# Minibinder design against a glyoxalase-like protein from Actinomycetes

A tryptophan on a loop marks the site on this target, a glyoxalase-like domain-containing protein from Actinomycetes. The site also includes the start of a helix and several strands bearing charged and aromatic side chains. All structures and binding effects here are model predictions, and experiments could show otherwise.

Target sequence: MGTFWTLGCDADDPQRLAAFWALALGYVKEPGFDEPDNASIVDPDGRGPAIGFLKVPEGKSAKNRTHIDIRVAGPGPWDMAERARLIRKKVPELVAAGATVVREEWYGDVLGHVVMHDPEGNEFCVA

Starting binder, 91 residues: GKTLSEEANFKDGVTIKVELESEDDGLDDWDVEVEVEADSPEALSYGIEDKIQYVFWLIYKKVEDEDLKDVVKELMKEALENMDEIKFSVN

Backbone model:
């Protein structure tokens, strides 16, 4: 039986970054973390770990050595064309919320995944 | 027996070959071989399962028999559940 765990993220603007990741993951804000210096988001279905955001004075100076992968099809649709369609639907929503596209990776003529930056420049993938 | 196979070369330096073989030419008792060859250890990072799925999907697309298509889907699921049986190599 695995141990319960949570993810902690340093942030320049914890509330704004938490709002982005809540939208990205379908998470909701956790009550009681409303101050400017910290935020928390939780999976309303209770399946994934909570994610906390803590204000730090340090800016980002190098790429992160970890990143989140957003799995648009959950455990995955069998059909690679359908999977690519879900990626194409998700990416513009994330851009509208403040993310940027870094690059696209293609498997033949099928979009395989998209590398992105969150609003604070943290790397993540949509697959 | 019947053999279905596909191979794909990915830009990040991975080649994946999937070979499915049936002894009785029917829908039962299929053997699965998945080979993953990489130019470097970094190429074996994230996305290998998605790339394996893509190669199975190439097989799926070229099969016309709907029952055999369903077999290909189940063989893919089994292969991804048993990743320790996949042949990995780095050149």
């Amino acid at each position: 039986m695995g141990t319960f765990w949570t993810l902690g993220c340093d942030a320049d603007d914890p509330q704004r970054l938490a709002a982005f990741w809540a939208l990205a993951l379908g998470y909701v804000k956790e009550p009681g973390f409303d101050e400017p210096d910290n935020a928390s988001i939780v999976d309303p279905d209770g399946r994934g770990p909570a994610i906390g955001f803590l204000k730090v004075p340090e800016g980002k100076s190098a790429k992160n050595r970890t990143h989140i992968d957003i799995r648009v099809a959950g455990p995955g649709p069998w059909d690679m064309a359908e999977r690519a369609r879900l990626i194409r639907k998700k990416v513009p929503e994330l851009v509208a919320a403040g993310a940027t596209v870094v690059r696209e990776e293609w498997y033949g003529d099928v979009l395989g995944h998209v590398v992105m930056h969150d609003p604070e420049g943290n790397e993540f993938c949509v697959a | 027996g019947k053999t279905l196979s596909e191979e794909a070369n990915f830009k990040d330096g991975v080649t994946i070959k999937v070979e499915l073989e049936s002894e009785d030419d029917g829908l039962d008792d299929w053997d699965v071989e998945v080979e993953v060859e990489a130019d470097s250890p970094e190429a074996l990072s994230y996305g290998i399962e998605d790339k394996i799925q893509y190669v199975f999907w190439l097989i799926y697309k070229k099969v016309e028999d709907e029952d055999l298509k369903d077999v290909v889907k189940e063989l893919m699921k089994e292969a991804l559940e048993n990743m320790d049986e996949i042949k990995f190599s780095v050149n």

At the start, the binder's first helix does most of the touching. Its D50 forms salt bridges with target R71 and R83, Y54 lies against target M80, Y107 and V110, and W57 covers target W78 to A81 and V110. Each trial alters the template, the best design so far. Changes always refer to binder residues.

Trial 1. K51->R + Y54->I is predicted to be severely damaging. In the template, both first-helix residues rest on target Y107, and Y54 also reaches target M80 and V110. The variant has no reliable pose, so its contacts are unknown. A short, branched isoleucine may not span that surface as an aromatic ring does, though the arginine could share the blame.

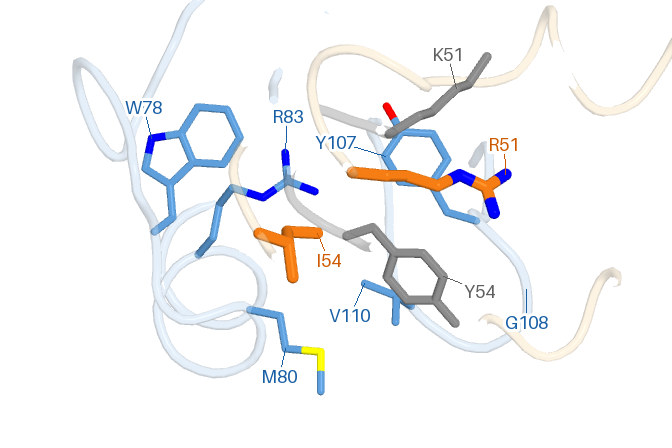
Y54->I and K51->R near target M80, Y107 and V110, with old side chains in gray, new ones in orange and target residues in blue. Here and below, any dashes link polar atoms that lie close in one sampled model; some don't hold up in repeat predictions, and the text doesn't count them.

Trial 2. With Y46->F + D50->E + K73->Y, the modelled interaction gets much weaker. Loop residue Y46 had touched target H67, and second-helix K73 had touched target W78. No convincing complex emerges. Glutamate keeps the charge of D50, but its extra carbon may misplace the carboxylate relative to target R71 and R83.

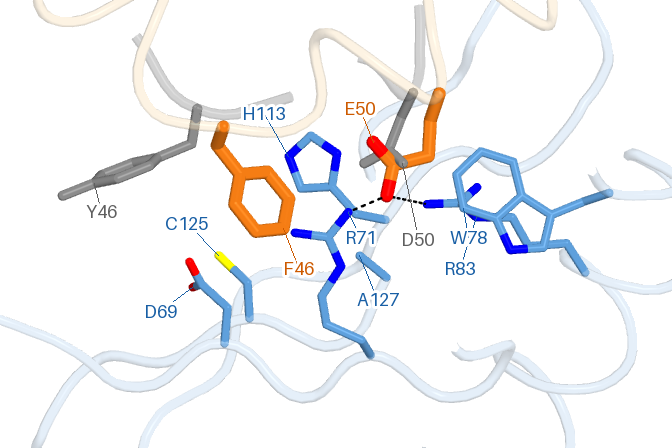
D50->E and Y46->F, with target D69, R71, R83 and H113.

Trial 3. W57->Y + K73->E + M76->L is predicted to weaken binding. Of the broad patch under the tryptophan, tyrosine keeps only target M80, and the hydrogen bond to target D79 disappears. E73 loses its hold on target W78, while L76 shifts from that residue to target P77. The smaller ring at 57 is a likely cause.

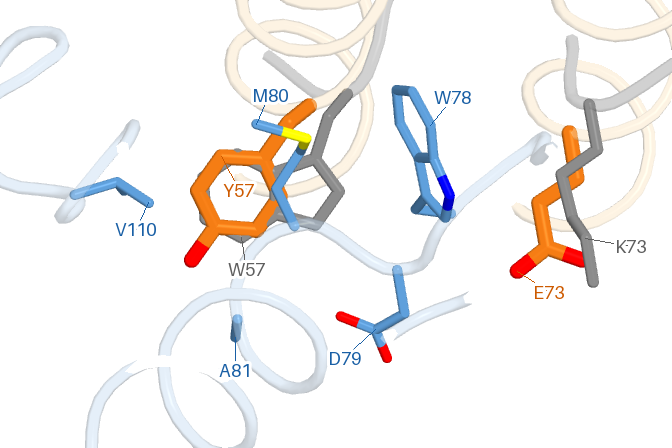
W57->Y and K73->E beside target W78, D79, M80, A81 and V110.

Trial 4. The modelled interaction gets weaker with W57->Y + K73->E + E74->D. E74, on the second helix, had no lasting target contact, and the variant's pose is too uncertain to read. The two changes shared with trial 3 are the natural suspects, since both replace residues that lay on target W78.

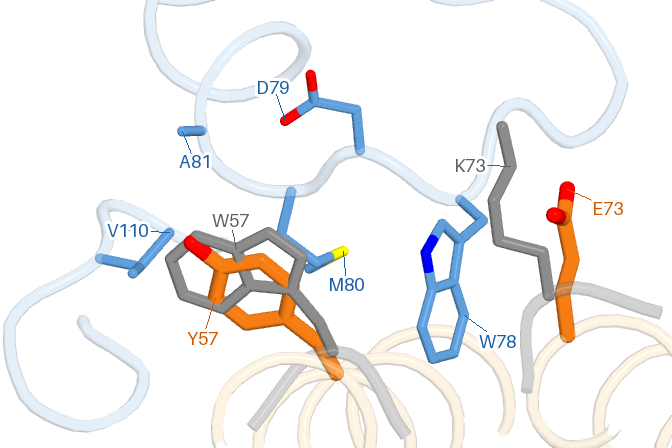
W57->Y and K73->E, with the target's W78 to A81 stretch and V110.

Trial 5. Y60->F + K73->M + M76->Y is predicted to be tolerated, with no clear gain or loss. All three positions leave target W78: F60 finds no stable partner, while M73 and Y76 settle on target P77. Binder D50 picks up W78 instead. Nonpolar contact with the proline ring may offset what is given up. The template stays.

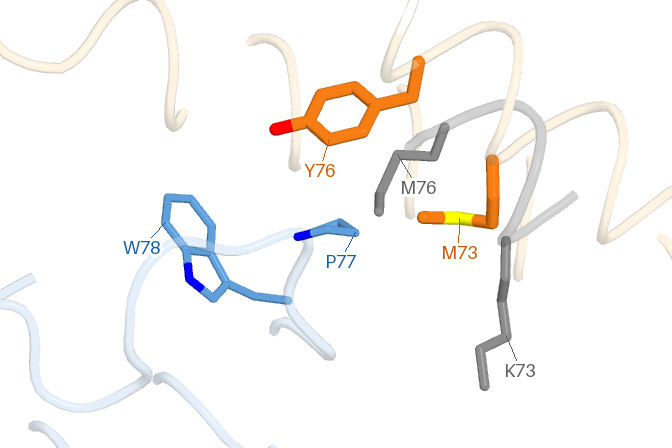
K73->M and M76->Y next to target P77 and W78.

Trial 6. Y54->E + W57->T + Y60->F is predicted to weaken binding greatly. The first helix loses both rings that covered target M80 and V110, and no pose can be trusted. A carboxylate and a small threonine are probably poor substitutes on this greasy patch, whereas Y60->F was part of a harmless set in trial 5.

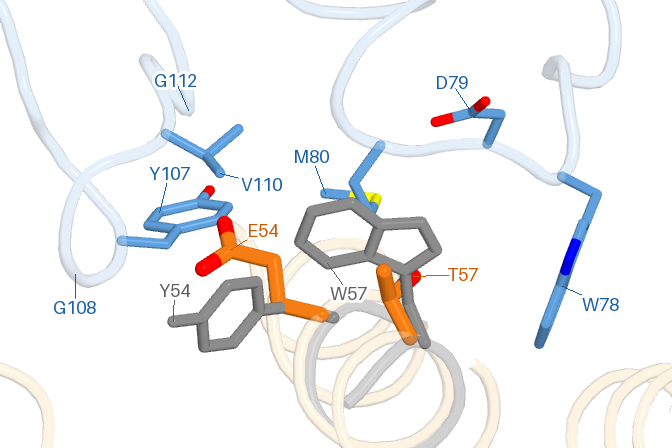
W57->T and Y54->E, with the variant laid onto the earlier design's pose near target W78, M80, Y107 and V110.

Trial 7. With D12->S + G47->K + K73->M, the modelled interaction gets stronger. The loop glycine had only grazed target Y107. Lysine forms a salt bridge with target D69 and lies along target H113, C125 and A127, despite the like charge of target R71 nearby. M73 moves from target W78 to P77, S12 brushes target E105, and binder K51 gains a salt bridge to that glutamate. Filling the space at 47 is the likeliest benefit, though it is not tested alone. This design becomes the template.

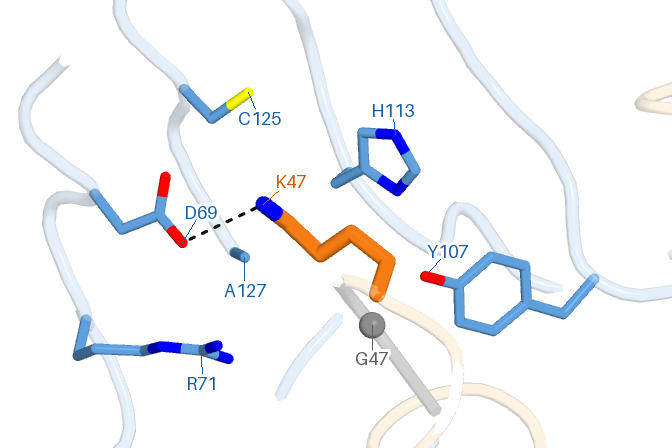
G47->K among target D69, R71, H113, C125 and A127.

Trial 8. K51->T + W57->Y + M76->Y is predicted to be damaging. Threonine still touches target Y107 but cannot form the salt bridge to target E105. Y57 meets target D79 and M80 while giving up A81 and V110, and Y76 moves from target P77 to W78. The lost charge pair and the smaller ring could each contribute.

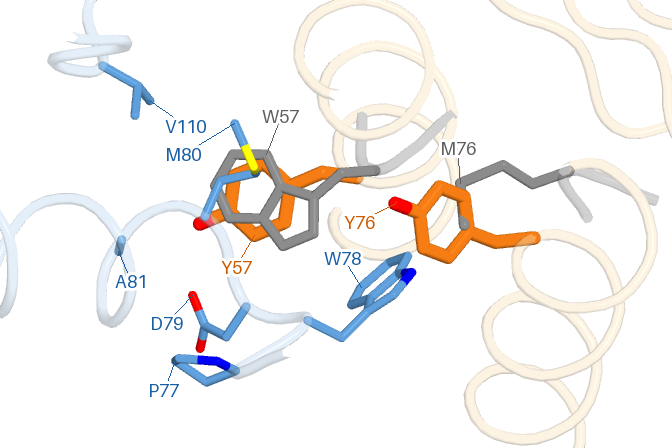
W57->Y and M76->Y, with target P77, W78, M80, A81 and V110.

Trial 9. Binding is predicted to weaken with F10->V + M76->R. On the first strand, V10 keeps contact with target Y107 and adds a backbone hydrogen bond to target G108. R76 stays on target P77 and bonds to the backbone of target W78, while binder K11 replaces K51 as the partner of target E105. The new bonds may not repay the lost nonpolar bulk, but the contacts give no clear explanation.

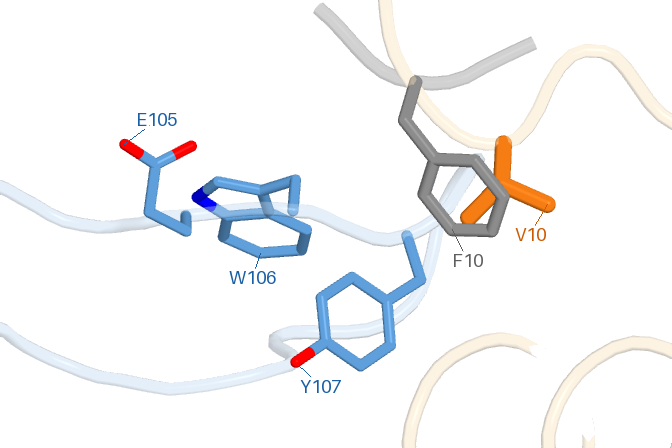
F10->V beside target E105, W106 and Y107.

Trial 10. S12->G + K47->R + K51->I makes the modelled interaction far weaker. R47 keeps the salt bridge to target D69 but loses target A127, and G12 no longer brushes target E105. I51 retains target Y107 without the E105 salt bridge, which binder K11 takes over. These shifts look small for such a loss. A bulkier cation near target R71 or a branched residue at 51 may fit badly.

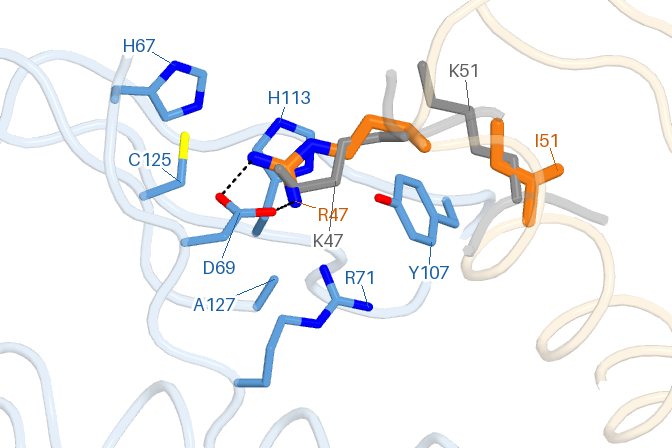
K47->R and K51->I, with target D69, R71, Y107, H113 and A127.

Trial 11. F56->L + S89->T is predicted to be advantageous. Neither position, on the first helix and fourth strand respectively, holds a steady target contact before or after. Elsewhere, binder K47 is no longer close to the like charge of target R71, and binder Y46 leaves target H67. Eased repulsion might help, but any effect is indirect. Both changes enter the template.

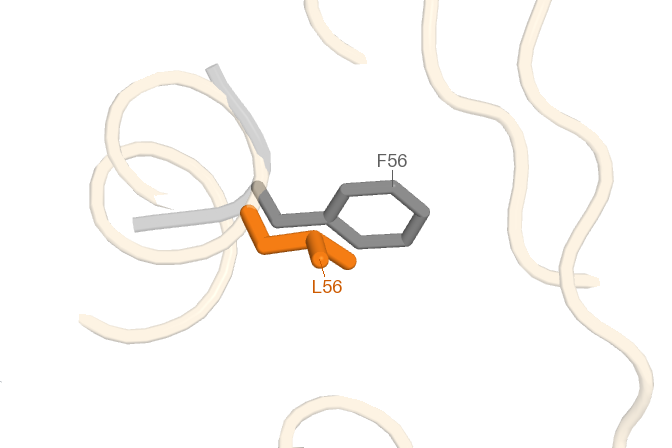
F56->L, with no target residue close enough to be drawn.

Trial 12. The modelled interaction weakens with K47->Q + M76->I + D84->S. Neutral glutamine keeps target H113 but loses both the salt bridge to target D69 and the contact with target C125. I76 still rests on target P77, and loop position 84 stays clear of the interface, so position 47 is the probable source.

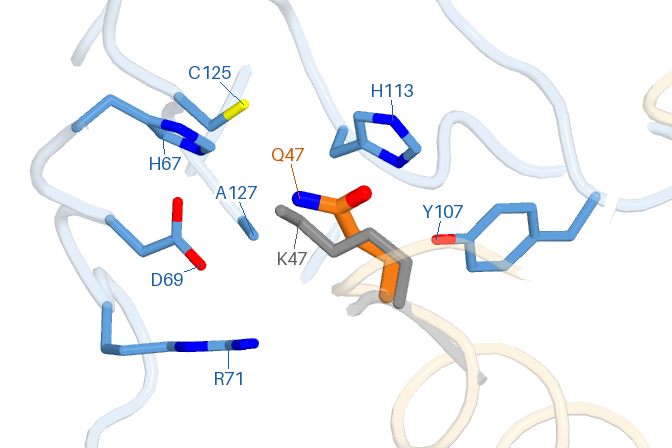
K47->Q near target D69, H113 and C125.

Trial 13. N9->K + E74->D + M83->R is predicted to strengthen binding. The changes fall on the first strand, the second helix and a loop, and none has a lasting target contact in either design. The binder becomes less negative overall, but the contacts do not explain the gain. All three are carried forward.

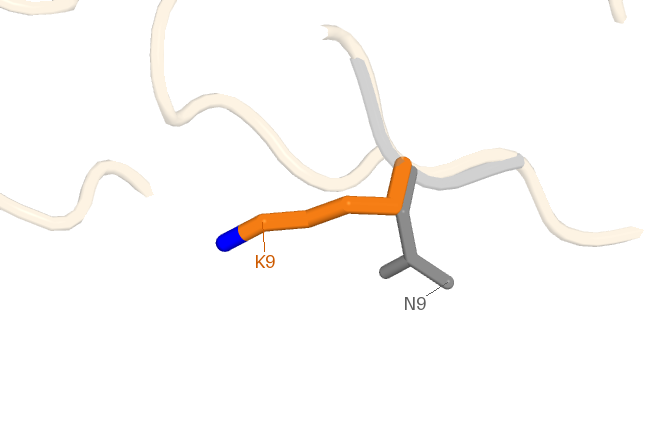
N9->K, with no target residue near enough to appear.

Trial 14. K47->H + E64->D + K77->E leaves the modelled interaction about the same. Histidine gives up the salt bridge to target D69, but it hydrogen-bonds to target H113 and keeps packing on H113 and C125, which may compensate. E77 touches target P77 as the lysine did, and loop position 64 remains out of contact. The template is unchanged.

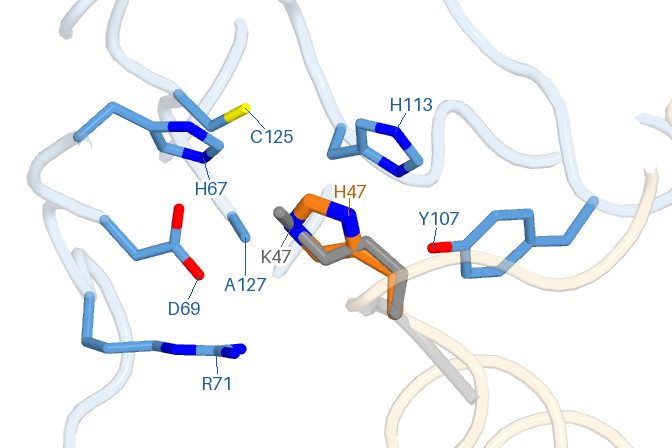
K47->H with target D69, H113 and C125.

Trial 15. Predicted binding falls sharply with D50->N + Y54->R + W57->F. Asparagine lacks the charge that paired with target R71 and R83. Arginine replaces a ring that covered target M80, Y107 and V110 and bonded to the backbone of Y107, and phenylalanine offers less surface than tryptophan. With no dependable pose, the loss cannot be divided among them.

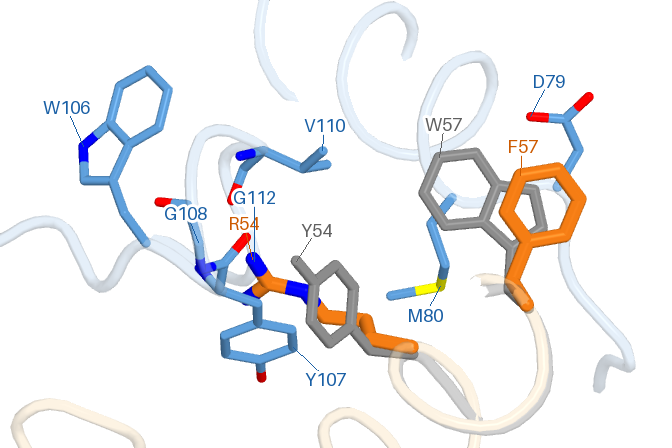
W57->F and Y54->R near target D79, M80, Y107 and V110.

Trial 16. W57->Y + K77->E + L80->E is predicted to be damaging. Tyrosine again keeps target D79 and M80 but misses A81 and V110. On the second helix, E77 stays on target P77, while E80 loses the leucine's contact with target G76 and P77. Since K77->E was part of a tolerated set in trial 14, reduced nonpolar coverage at 57 and 80 is the likelier cause.

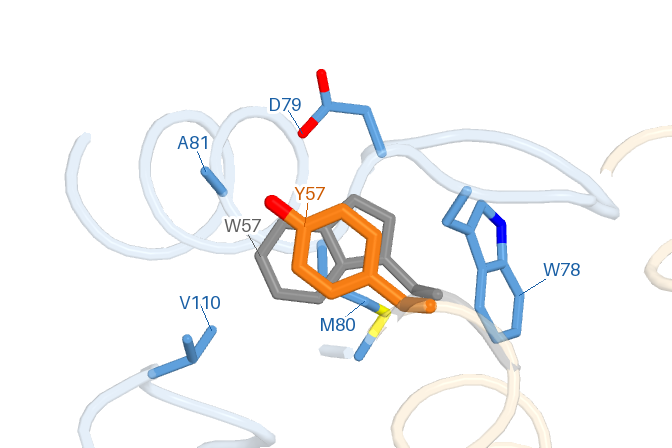
W57->Y against target D79, M80, A81 and V110.

The best design is that of trial 13, which combines the changes of trials 7, 11 and 13. It is predicted to bind much more strongly than the start, with a confidently modelled interface.

Final binder: GKTLSEEAKFKSGVTIKVELESEDDGLDDWDVEVEVEADSPEALSYKIEDKIQYVLWLIYKKVEDEDLKDVVMDLMKEALENRDEIKFTVN

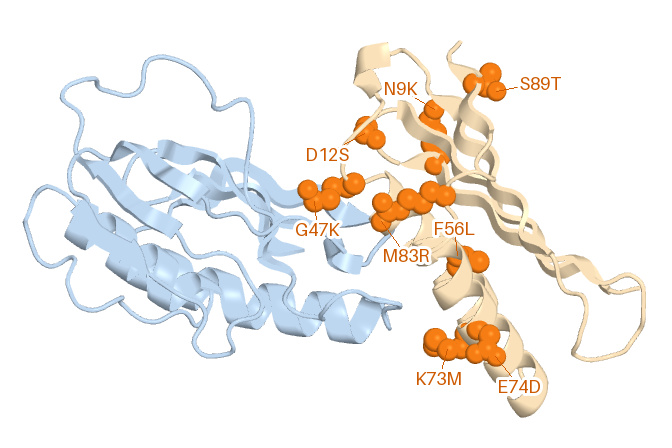
The whole final complex, with the target in pale blue, the binder in pale orange and side chains that differ from the start as orange spheres.

The predictions favor a binder whose first helix lays two large aromatics, Y54 and W57, across target M80 and V110, with Y54 and F10 also meeting target Y107. Charge pairs flank this core: binder D50 with target R71 and R83, and binder K51 with target E105. Position 47 suits a side chain that reaches target H113 and C125 and adds a polar bond, either lysine to target D69 or histidine to H113. On the second helix, the favored design covers target P77 with nonpolar M73, M76 and L80.

The predictions argue against smaller residues at 57, non-aromatic ones at 54, and replacing D50 or K51, even with the same charge. Every variant with such a change fares worse, although each carries other changes too, so these are patterns and not isolated effects.